# Reshaping a nanobody against a bacterial Sel1 repeat protein

The target was a bacterial protein of the Sel1 repeat family. The site lay mostly on helices that mixed charged and hydrophobic side chains, with an adjoining loop. All structures and outcomes here were computed predictions, untested by experiment.

Target sequence: MILADYIAGEEANQRGDRQTAFQEFYAAAQKGDGRAYGKLGSMYLYGLGTKKDYHQAYIWFHMGYLTGERESERFRDAASSMMNRKEYLKAVDAAEIQRVKLNLGTEPPQQMPPKPNR

Starting nanobody: QVQLQESGGGLVQPGGSLRLSCAASGSSGGFTSMGWYRQTPGNQRELVATIASLGGTYYADSLKGRFTISRENAENTVYLQMNSLKPEDTAIYYCKYSERSRSLRLYDYWGQGTQVTVSS

Backbone model:
Amino acid sequence: MILADYIAGEEANQRGDRQTAFQEFYAAAQKGDGRAYGKLGSMYLYGLGTKKDYHQAYIWFHMGYLTGERESERFRDAASSMMNRKEYLKAVDAAEIQRVKLNLGTEPPQQMPPKPNR
Amino acid sequence: QVQLQESGGGLVQPGGSLRLSCAASGSSGGFTSMGWYRQTPGNQRELVATIASLGGTYYADSLKGRFTISRENAENTVYLQMNSLKPEDTAIYYCKYSERSRSLRLYDYWGQGTQVTVSS
Repeated sequence: MILADYIAGEEANQRGDRQTAFQEFYAAAQKGDGRAYGKLGSMYLYGLGTKKDYHQAYIWFHMGYLTGERESERFRDAASSMMNRKEYLKAVDAAEIQRVKLNLGTEPPQQMPPKPNR
Repeated sequence: QVQLQESGGGLVQPGGSLRLSCAASGSSGGFTSMGWYRQTPGNQRELVATIASLGGTYYADSLKGRFTISRENAENTVYLQMNSLKPEDTAIYYCKYSERSRSLRLYDYWGQGTQVTVSS
């Protein structure tokens, strides 16, 4: 079921249906499908299929970072640069709550061996 | 090394209340979150409630309204106030403590658990 939501999101994205893509990636992310975290973060960062939201972008890029997505750290930091100090601190607190909800670990997986993602 | 001391469990009649506490000692870093989980035989631990360093809280949907998590900063202690207890709340309750070390690595620590039994 989780795999179906992510794939449906990718298909919607390829046909340009940003609202459907957002809904499917959101569902996949809430169910713990780590492939959706960076996708959802990007959709919040750029307002794709949803209202632009740097707070939510920070949270979901941080989840992506924790699952080993290298790009997510950079995009998380970009989202943080768009927020003032009070907003940033609230996002950090909310990201910790989301980490606990998703039962994610405390650090990214160890550096990748020679089989890169294709 | 962080050590967690849980207390407040026990036997209570349905409709009763209990207050669990978890005191963390030996911390060398910055607190990020503390929370409570519970486990029944044959099942995975389930999240009950958590509180983050700036006061953000989360409660499992099925437990909202009956349980309240709070934190005492001076003693680095978290409490779970459990009201209107039901037999379904019978479980081992575990404290979880998360902190960031001076090397910025995040660490999770678990208590040994305290039994809560709600018996009619």

Numbering ran sequentially along each chain, without an antibody scheme. Initially, the nanobody's CDR1 and CDR2 loops met the target helix bearing Asp93, Glu96 and Ile97, while CDR3 reached target Arg99 and Thr106. Each trial made one or more swaps in the incumbent, the best binder so far.

## Trial 1: T32V + G56S + L104R

Binder Thr32 grazed target Glu96, binder Gly56 hydrogen-bonded through its backbone to target Asp93, and Leu104 in CDR3 had no regular partner. With these swaps, the binder likely ranked far above the starting design, and it became the incumbent.

Val32 settled against target Glu96, while Ser56 added a side-chain hydrogen bond to target Asp93 and contact with target Ile97. Arg104 found no partner. A closer fit to the helix plausibly helped, though no swap was isolated.

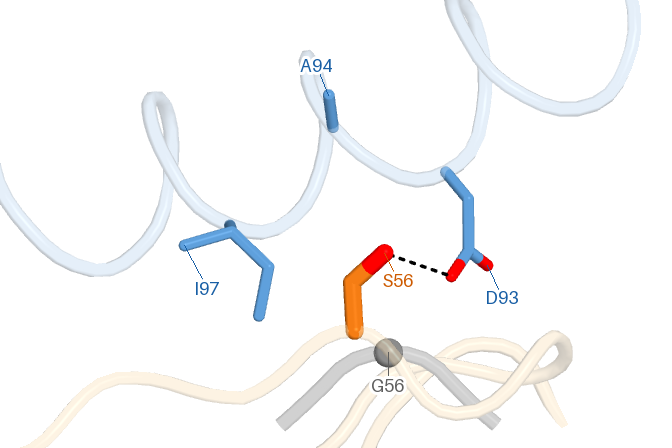
G56S is shown with the old residue in gray, the new one in orange, and target Asp93, Ala94 and Ile97 in blue. Here and below, any dashes link polar atoms that lie close in one sampled model; a bond that most other predictions lack is treated as absent in the text.

## Trial 2: R100F

Arg100 in CDR3 had no lasting contact with the target. Relative to the incumbent, R100F was predicted to disfavor complex formation and was dropped.

Phe100 made none either. Binder Tyr58 gained contact with target Ile97, and binder Arg105 a salt bridge to target Glu107, so the contacts did not explain the decline.

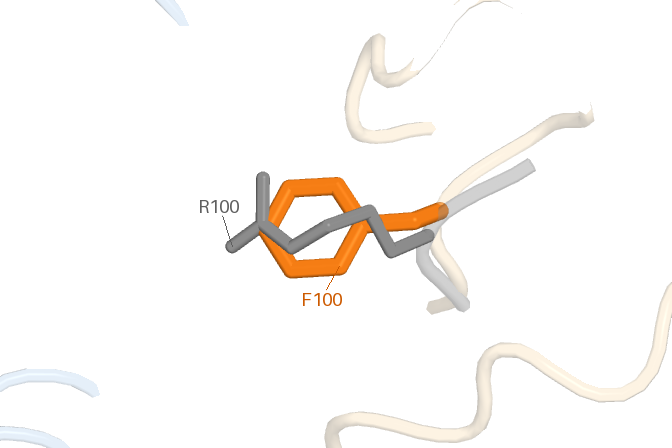
R100F is shown with no target residue near enough to draw.

## Trial 3: S53I

Ser53 in CDR2 hydrogen-bonded to target Asp93 through both backbone and side chain. Per the model, S53I probably lowered affinity, and serine stayed.

Ile53 kept only the backbone bond. Losing a hydroxyl that was engaged with the carboxylate in this design was the likely cost.

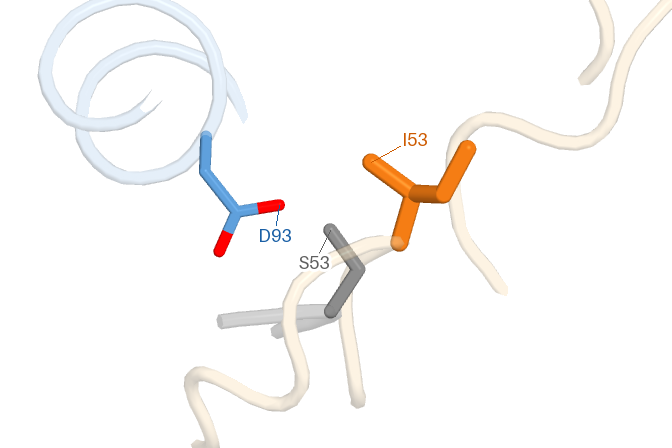
S53I is shown beside target Asp93.

## Trial 4: L54Y

Leu54 in CDR2 rested against target Leu89 and Asp93, with a backbone hydrogen bond to the latter. What L54Y did, basically, was boost predicted binding, and it joined the incumbent.

Tyr54 kept those contacts and reached target Val92, so its broader ring may have covered more hydrophobic surface in this pose. Binder Ala52 and Ser56 moved their packing from target Ile97 to Asp93, and binder Tyr58 picked up target Ile97. Binder Ser53 lost its side-chain hydrogen bond.

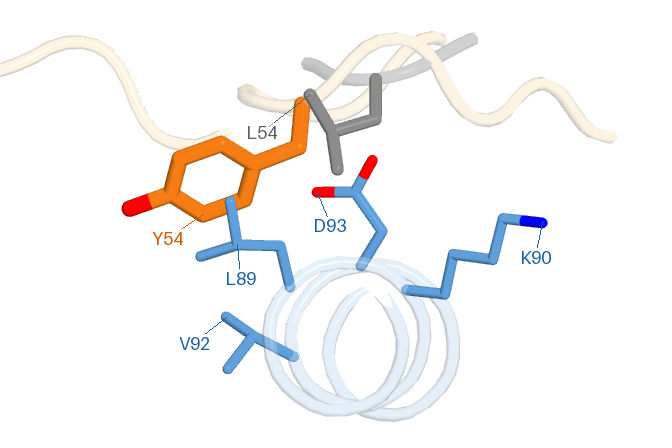
L54Y is shown among target Leu89, Lys90, Val92 and Asp93.

## Trial 5: S33R

Ser33 in CDR1 sat against target Glu96 and hydrogen-bonded to it. With S33R, the modelled complex seemed far more loosely bound, and the swap was discarded.

The binder could not be placed reliably. Arginine can pair with glutamate, but it was probably too long for a space that fitted serine.

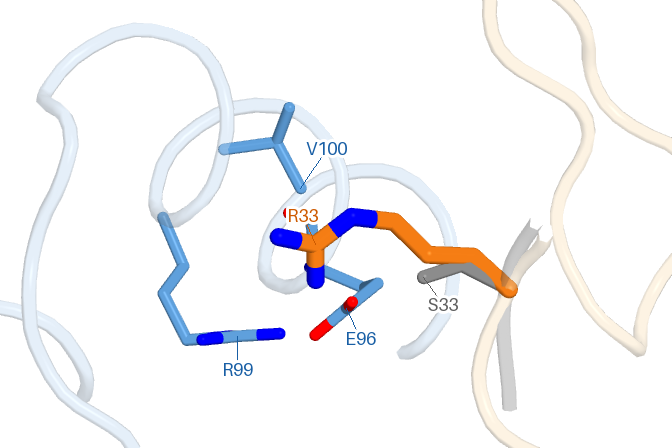
S33R is laid onto the earlier design's pose near target Glu96, Arg99 and Val100.

## Trial 6: V32K + A52K + G55K

Binder Val32 touched target Glu96, while binder Ala52 and Gly55 met target Asp93, through packing and a backbone hydrogen bond respectively. With these lysines, the binder was predicted to rank far below the incumbent, which stayed.

No dependable arrangement emerged. Bulk and clustered positive charge may have outweighed any attraction to the acidic helix, but no single lysine could be blamed.

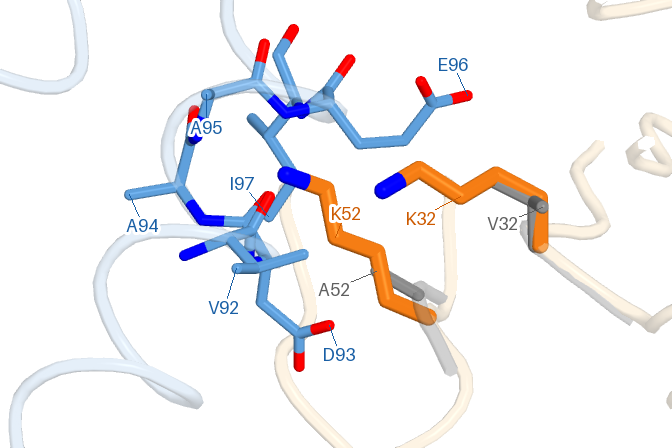
A52K and V32K are laid onto the earlier design's pose along target Val92 through Ile97.

## Trial 7: T57Y

Thr57 in CDR2 only brushed target Ile97. Relative to the incumbent, T57Y seemed to leave predicted complex formation unaffected and was not adopted.

Tyr57 made the same marginal contact, suggesting that the ring found little to engage.

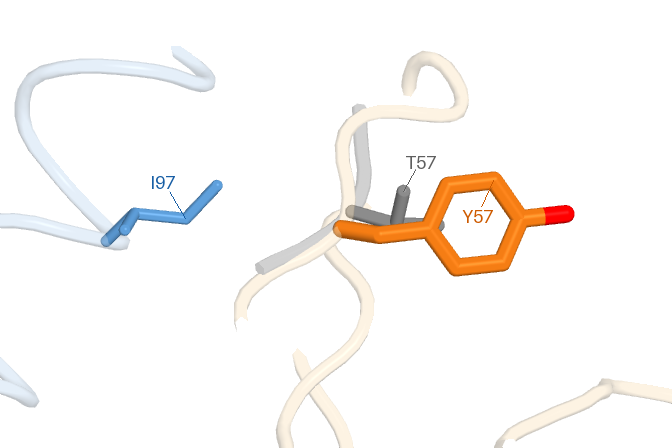
T57Y is shown near target Ile97.

## Trial 8: T57V

Binder Thr57, still at the fringe of target Ile97, became the similarly shaped valine. Per the model, T57V probably did not alter affinity, so threonine remained.

Val57 likewise skimmed that residue. With neither added bulk nor loss of the hydroxyl mattering, the position appeared peripheral.

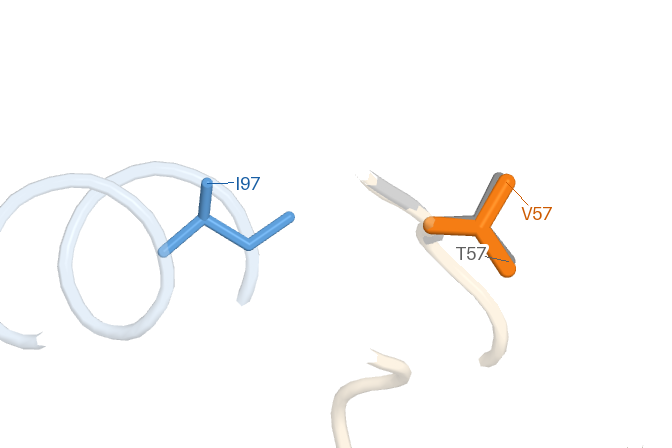
T57V is shown near target Ile97.

## Trial 9: S33G + Y58L

Binder Ser33 hydrogen-bonded to target Glu96, and Tyr58 in CDR2 lay across target Ile97 and Lys101. In essence, the pair reduced predicted binding and was set aside.

Gly33 lost the hydrogen bond and hardly reached target Glu96. Leu58 kept tyrosine's partners, although framework Leu47 lost target Lys101. The missing hydroxyl was a plausible cause, but the swaps were not separated.

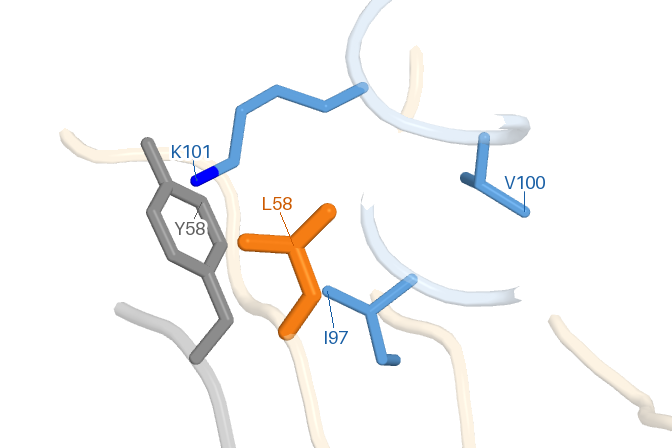
Y58L is shown with target Ile97, Val100 and Lys101.

## Trial 10: T50I + S98R

Binder Thr50 lightly touched target Ile97 and Val100, and Ser98 in CDR3 hydrogen-bonded to target Arg99. With both swaps, the computed complex seemed much more loosely bound, and neither was kept.

Ile50 leaned on target Val100. Arg98 formed a salt bridge with target Glu96 but approached the positive target Arg99, while binder Leu106 lost its contact with that arginine and its backbone bond to target Thr106. Repulsion may have unsettled CDR3, though Ile50's share was unknown.

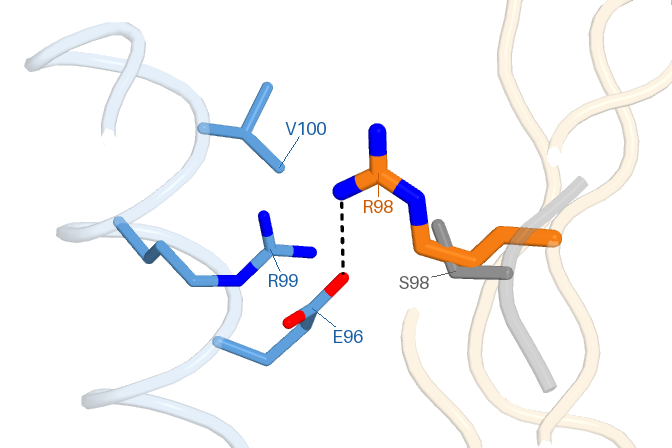
S98R is shown with target Glu96, Arg99 and Val100.

## Trial 11: S33A

This swap removed just the hydroxyl through which binder Ser33 bonded to target Glu96. With S33A, the binder likely ranked below the incumbent, which was retained.

Ala33 still touched the glutamate but could not hydrogen-bond to it, and binder Ser98 lost its bond to target Arg99. Alongside the glycine and arginine variants, this suggested that position 33 needed to be both small and polar.

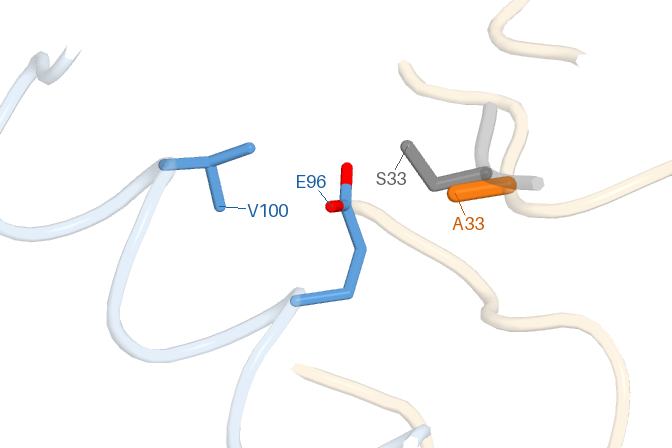
S33A is shown beside target Glu96 and Val100.

## Trial 12: Y54H + S56G + D108S

Binder Tyr54 covered target Leu89, Val92 and Asp93, and binder Ser56 hydrogen-bonded to that aspartate. Asp108 in CDR3 formed a salt bridge with target Arg99 and touched target Thr106. Relative to the incumbent, these swaps seemed to leave modelled complex formation about the same and were not carried forward.

The pose shifted. Gly56 lost the side-chain bond and Ser108 the salt bridge, but His54 kept tyrosine's contacts and added a hydrogen bond to target Asp93. Gains and losses may have cancelled.

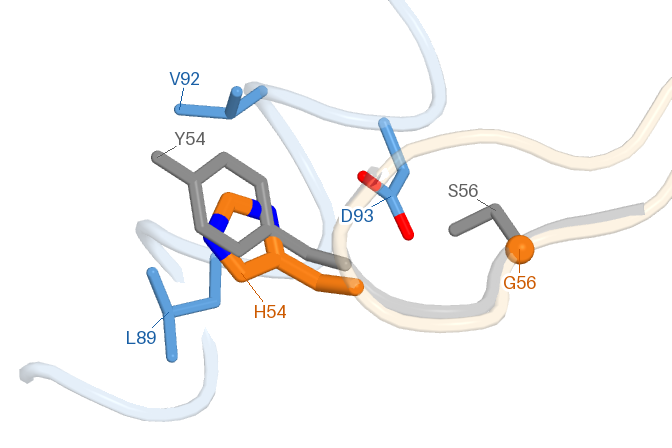
Y54H and S56G are shown near target Leu89, Val92 and Asp93, with the old binder laid onto the new pose.

## Trial 13: Y54D + Y58K + S98T

Binder Tyr54 lay on target Leu89, Val92 and Asp93, and binder Tyr58 on target Ile97 and Lys101. Binder Ser98 bonded to target Arg99. Per the model, the swaps probably lowered affinity sharply, and the incumbent stood.

The placement was too uncertain to read contacts from. Aspartate near target Asp93 and lysine near target Lys101 would each replace aromatic packing with a like charge, a possible explanation.

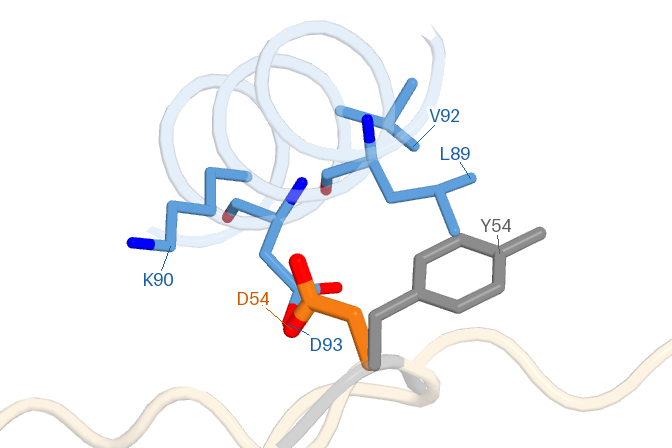
Y54D is laid onto the earlier design's pose beside target Leu89, Lys90, Val92 and Asp93.

## Trial 14: S56N

Binder Ser56 nestled against target Asp93, bonding through backbone and hydroxyl. What S56N did, basically, was reduce expected binding, so serine stayed.

Asn56 preserved the packing and backbone bond but lost the side-chain bond. An amide can donate hydrogen bonds, but its longer reach probably fitted this carboxylate poorly.

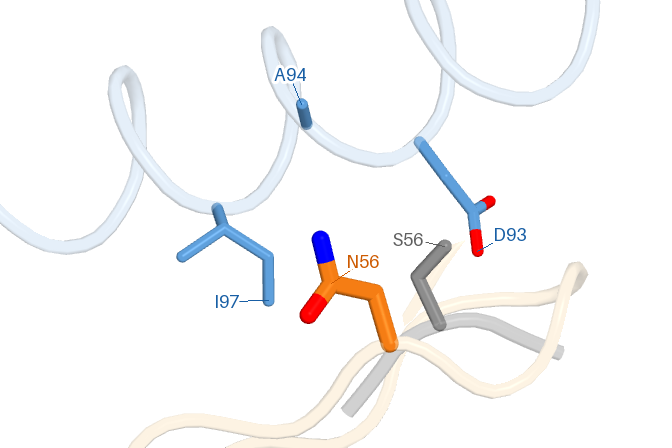
S56N is shown with target Asp93, Ala94 and Ile97.

## Trial 15: Y54A + S56D + L106V

Binder Tyr54 spanned target Leu89, Val92 and Asp93, binder Ser56 bonded to that aspartate, and Leu106 in CDR3 met target Arg99 and Thr106. With these swaps, the predicted complex seemed far more loosely bound, and all were dropped.

Ala54 no longer reached target Leu89 or Val92, and Asp56 put negative charge beside target Asp93. Val106 lost target Arg99 while adding a backbone bond to target Glu107. Lost packing and repulsion plausibly acted together.

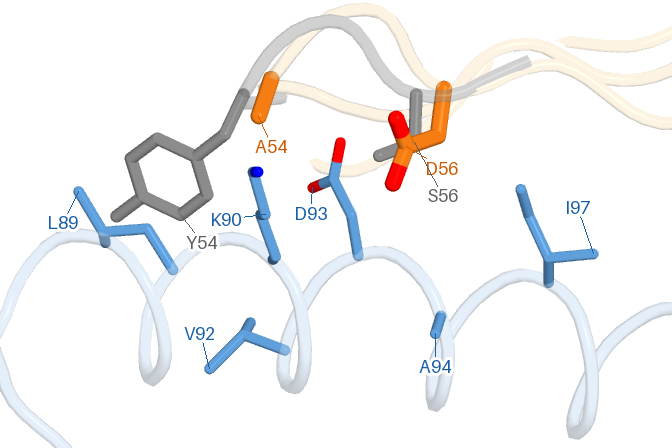
S56D and Y54A are shown with target residues including Leu89, Val92, Asp93 and Ile97.

## Trial 16: S33A + S56G

The hydroxyls of binder Ser33 and Ser56 bonded to target Glu96 and Asp93, respectively. With both swaps, the binder likely ranked far below the incumbent, which remained.

Both side-chain bonds vanished, as did the bond from binder Ser98 to target Arg99. The drop exceeded that of S33A alone, suggesting that Ser56 mattered here. In trial 12, the accompanying swaps may have covered for its loss.

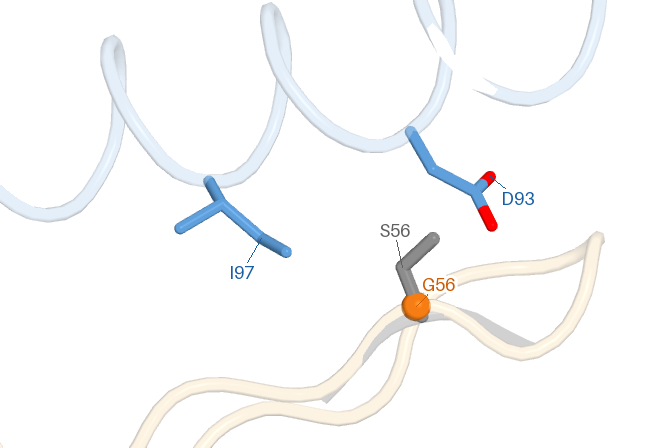
S56G is shown beside target Asp93 and Ile97.

## Trial 17: S53I

Binder Ser53 now held target Asp93 only through its backbone. Relative to the incumbent, S53I was predicted to favor complex formation, and it was adopted.

Ile53 kept that bond. Binder Ala52 gained contact with target Glu96, and binder Tyr107 with target Thr106 and Glu107, while binder Leu106 released target Thr106. Unlike in trial 3, there was no hydroxyl bond to lose, which may explain the reversal. The benefit itself seemed indirect.

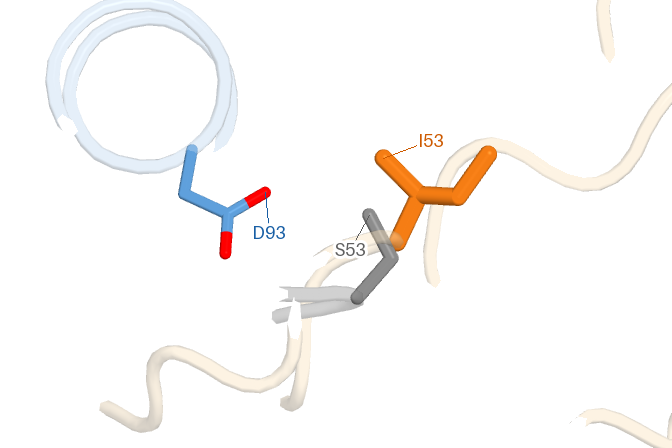
S53I is shown next to target Asp93.

## Trial 18: Y54L + R100F

Binder Tyr54 contacted target Leu89, Val92 and Asp93, while binder Arg100 still lacked a steady partner. Per the model, the pair probably boosted affinity, and both swaps entered the incumbent.

In a shifted pose, Leu54 traded target Val92 for Lys90, and Phe100 settled onto target His62 and Val92. Binder Val32 also reached target Val92, though binder Gly55 and Ser56 lost their backbone bonds to target Asp93. Leu54 and Phe100 had each been the poorer option earlier. Perhaps the smaller leucine left room for phenylalanine, but the result belonged to the pair in this background.

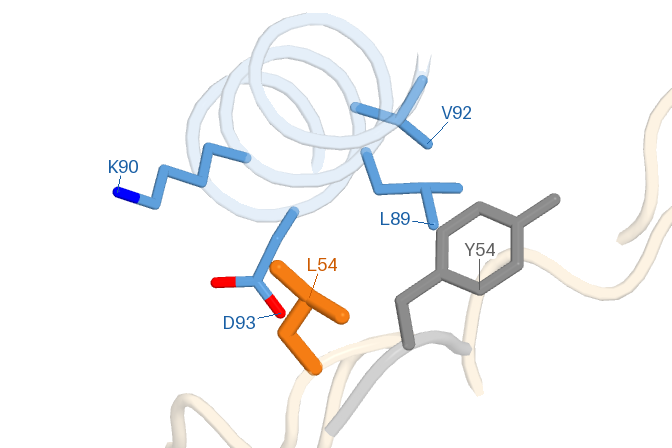
Y54L is shown among target Leu89, Lys90, Val92 and Asp93.

## Trial 19: Y58P + L106R + Y107N

Binder Tyr58 covered target Ile97, Val100 and Lys101. Binder Leu106 touched target Leu66, Arg99 and Thr106, with a backbone bond to target Tyr65, and binder Tyr107 met target Met112. In essence, these swaps greatly reduced predicted binding, and none was kept.

No trustworthy pose resulted. Proline may have distorted CDR2, arginine may have repelled target Arg99, and asparagine offered less packing surface, but these effects could not be separated.

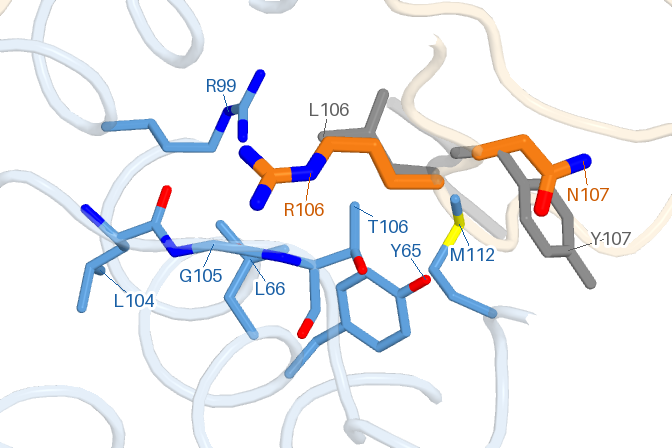
L106R and Y107N are laid onto the earlier design's pose near target residues including Tyr65, Leu66, Arg99, Thr106 and Met112.

## The resulting design

The best design came from trial 18 and carried T32V + S53I + G56S + R100F + L104R. It was predicted to bind far better than the start, with a confidently modelled interface.

Final nanobody: QVQLQESGGGLVQPGGSLRLSCAASGSSGGFVSMGWYRQTPGNQRELVATIAILGSTYYADSLKGRFTISRENAENTVYLQMNSLKPEDTAIYYCKYSEFSRSRRLYDYWGQGTQVTVSS

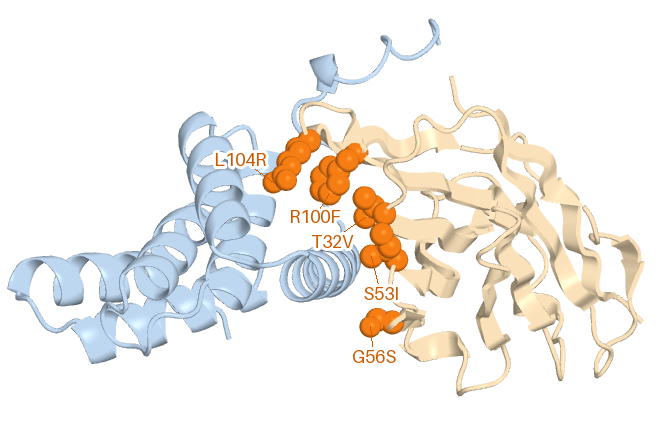
The whole final complex is shown with the target pale blue, the binder pale orange, and side chains that differ from the start as orange spheres.

## What this target wanted from a binder

The predictions favored small hydrogen-bond donors facing the acidic helix: binder Ser33 for target Glu96, and binder Ser56 for target Asp93, which the CDR2 backbone also held. Around them, they favored hydrophobic or aromatic side chains at binder positions 32, 54 and 58, covering the helix from target Leu89 to Lys101. Binder Ile53 and Phe100 depended on context, the former favored once the serine hydroxyl was idle, the latter alongside Ile53 and Leu54.

CDR3 extended the final interface. Binder Leu106 and Tyr107 supplied packing, binder Ser98 and Asp108 engaged target Arg99, binder Arg104 reached target Arg76, Ser80 and Tyr88, and binder Arg105 paired with target Glu73. None of these binder positions was varied alone, so their requirements were less certain. Binder position 57 tolerated both replacements tried.

The predictions disfavored stripping engaged hydroxyls without compensation and crowding long positive side chains against the helix. Designs that brought like charges toward target Asp93, Arg99 or Lys101 also fared poorly, even when a new salt bridge came with them.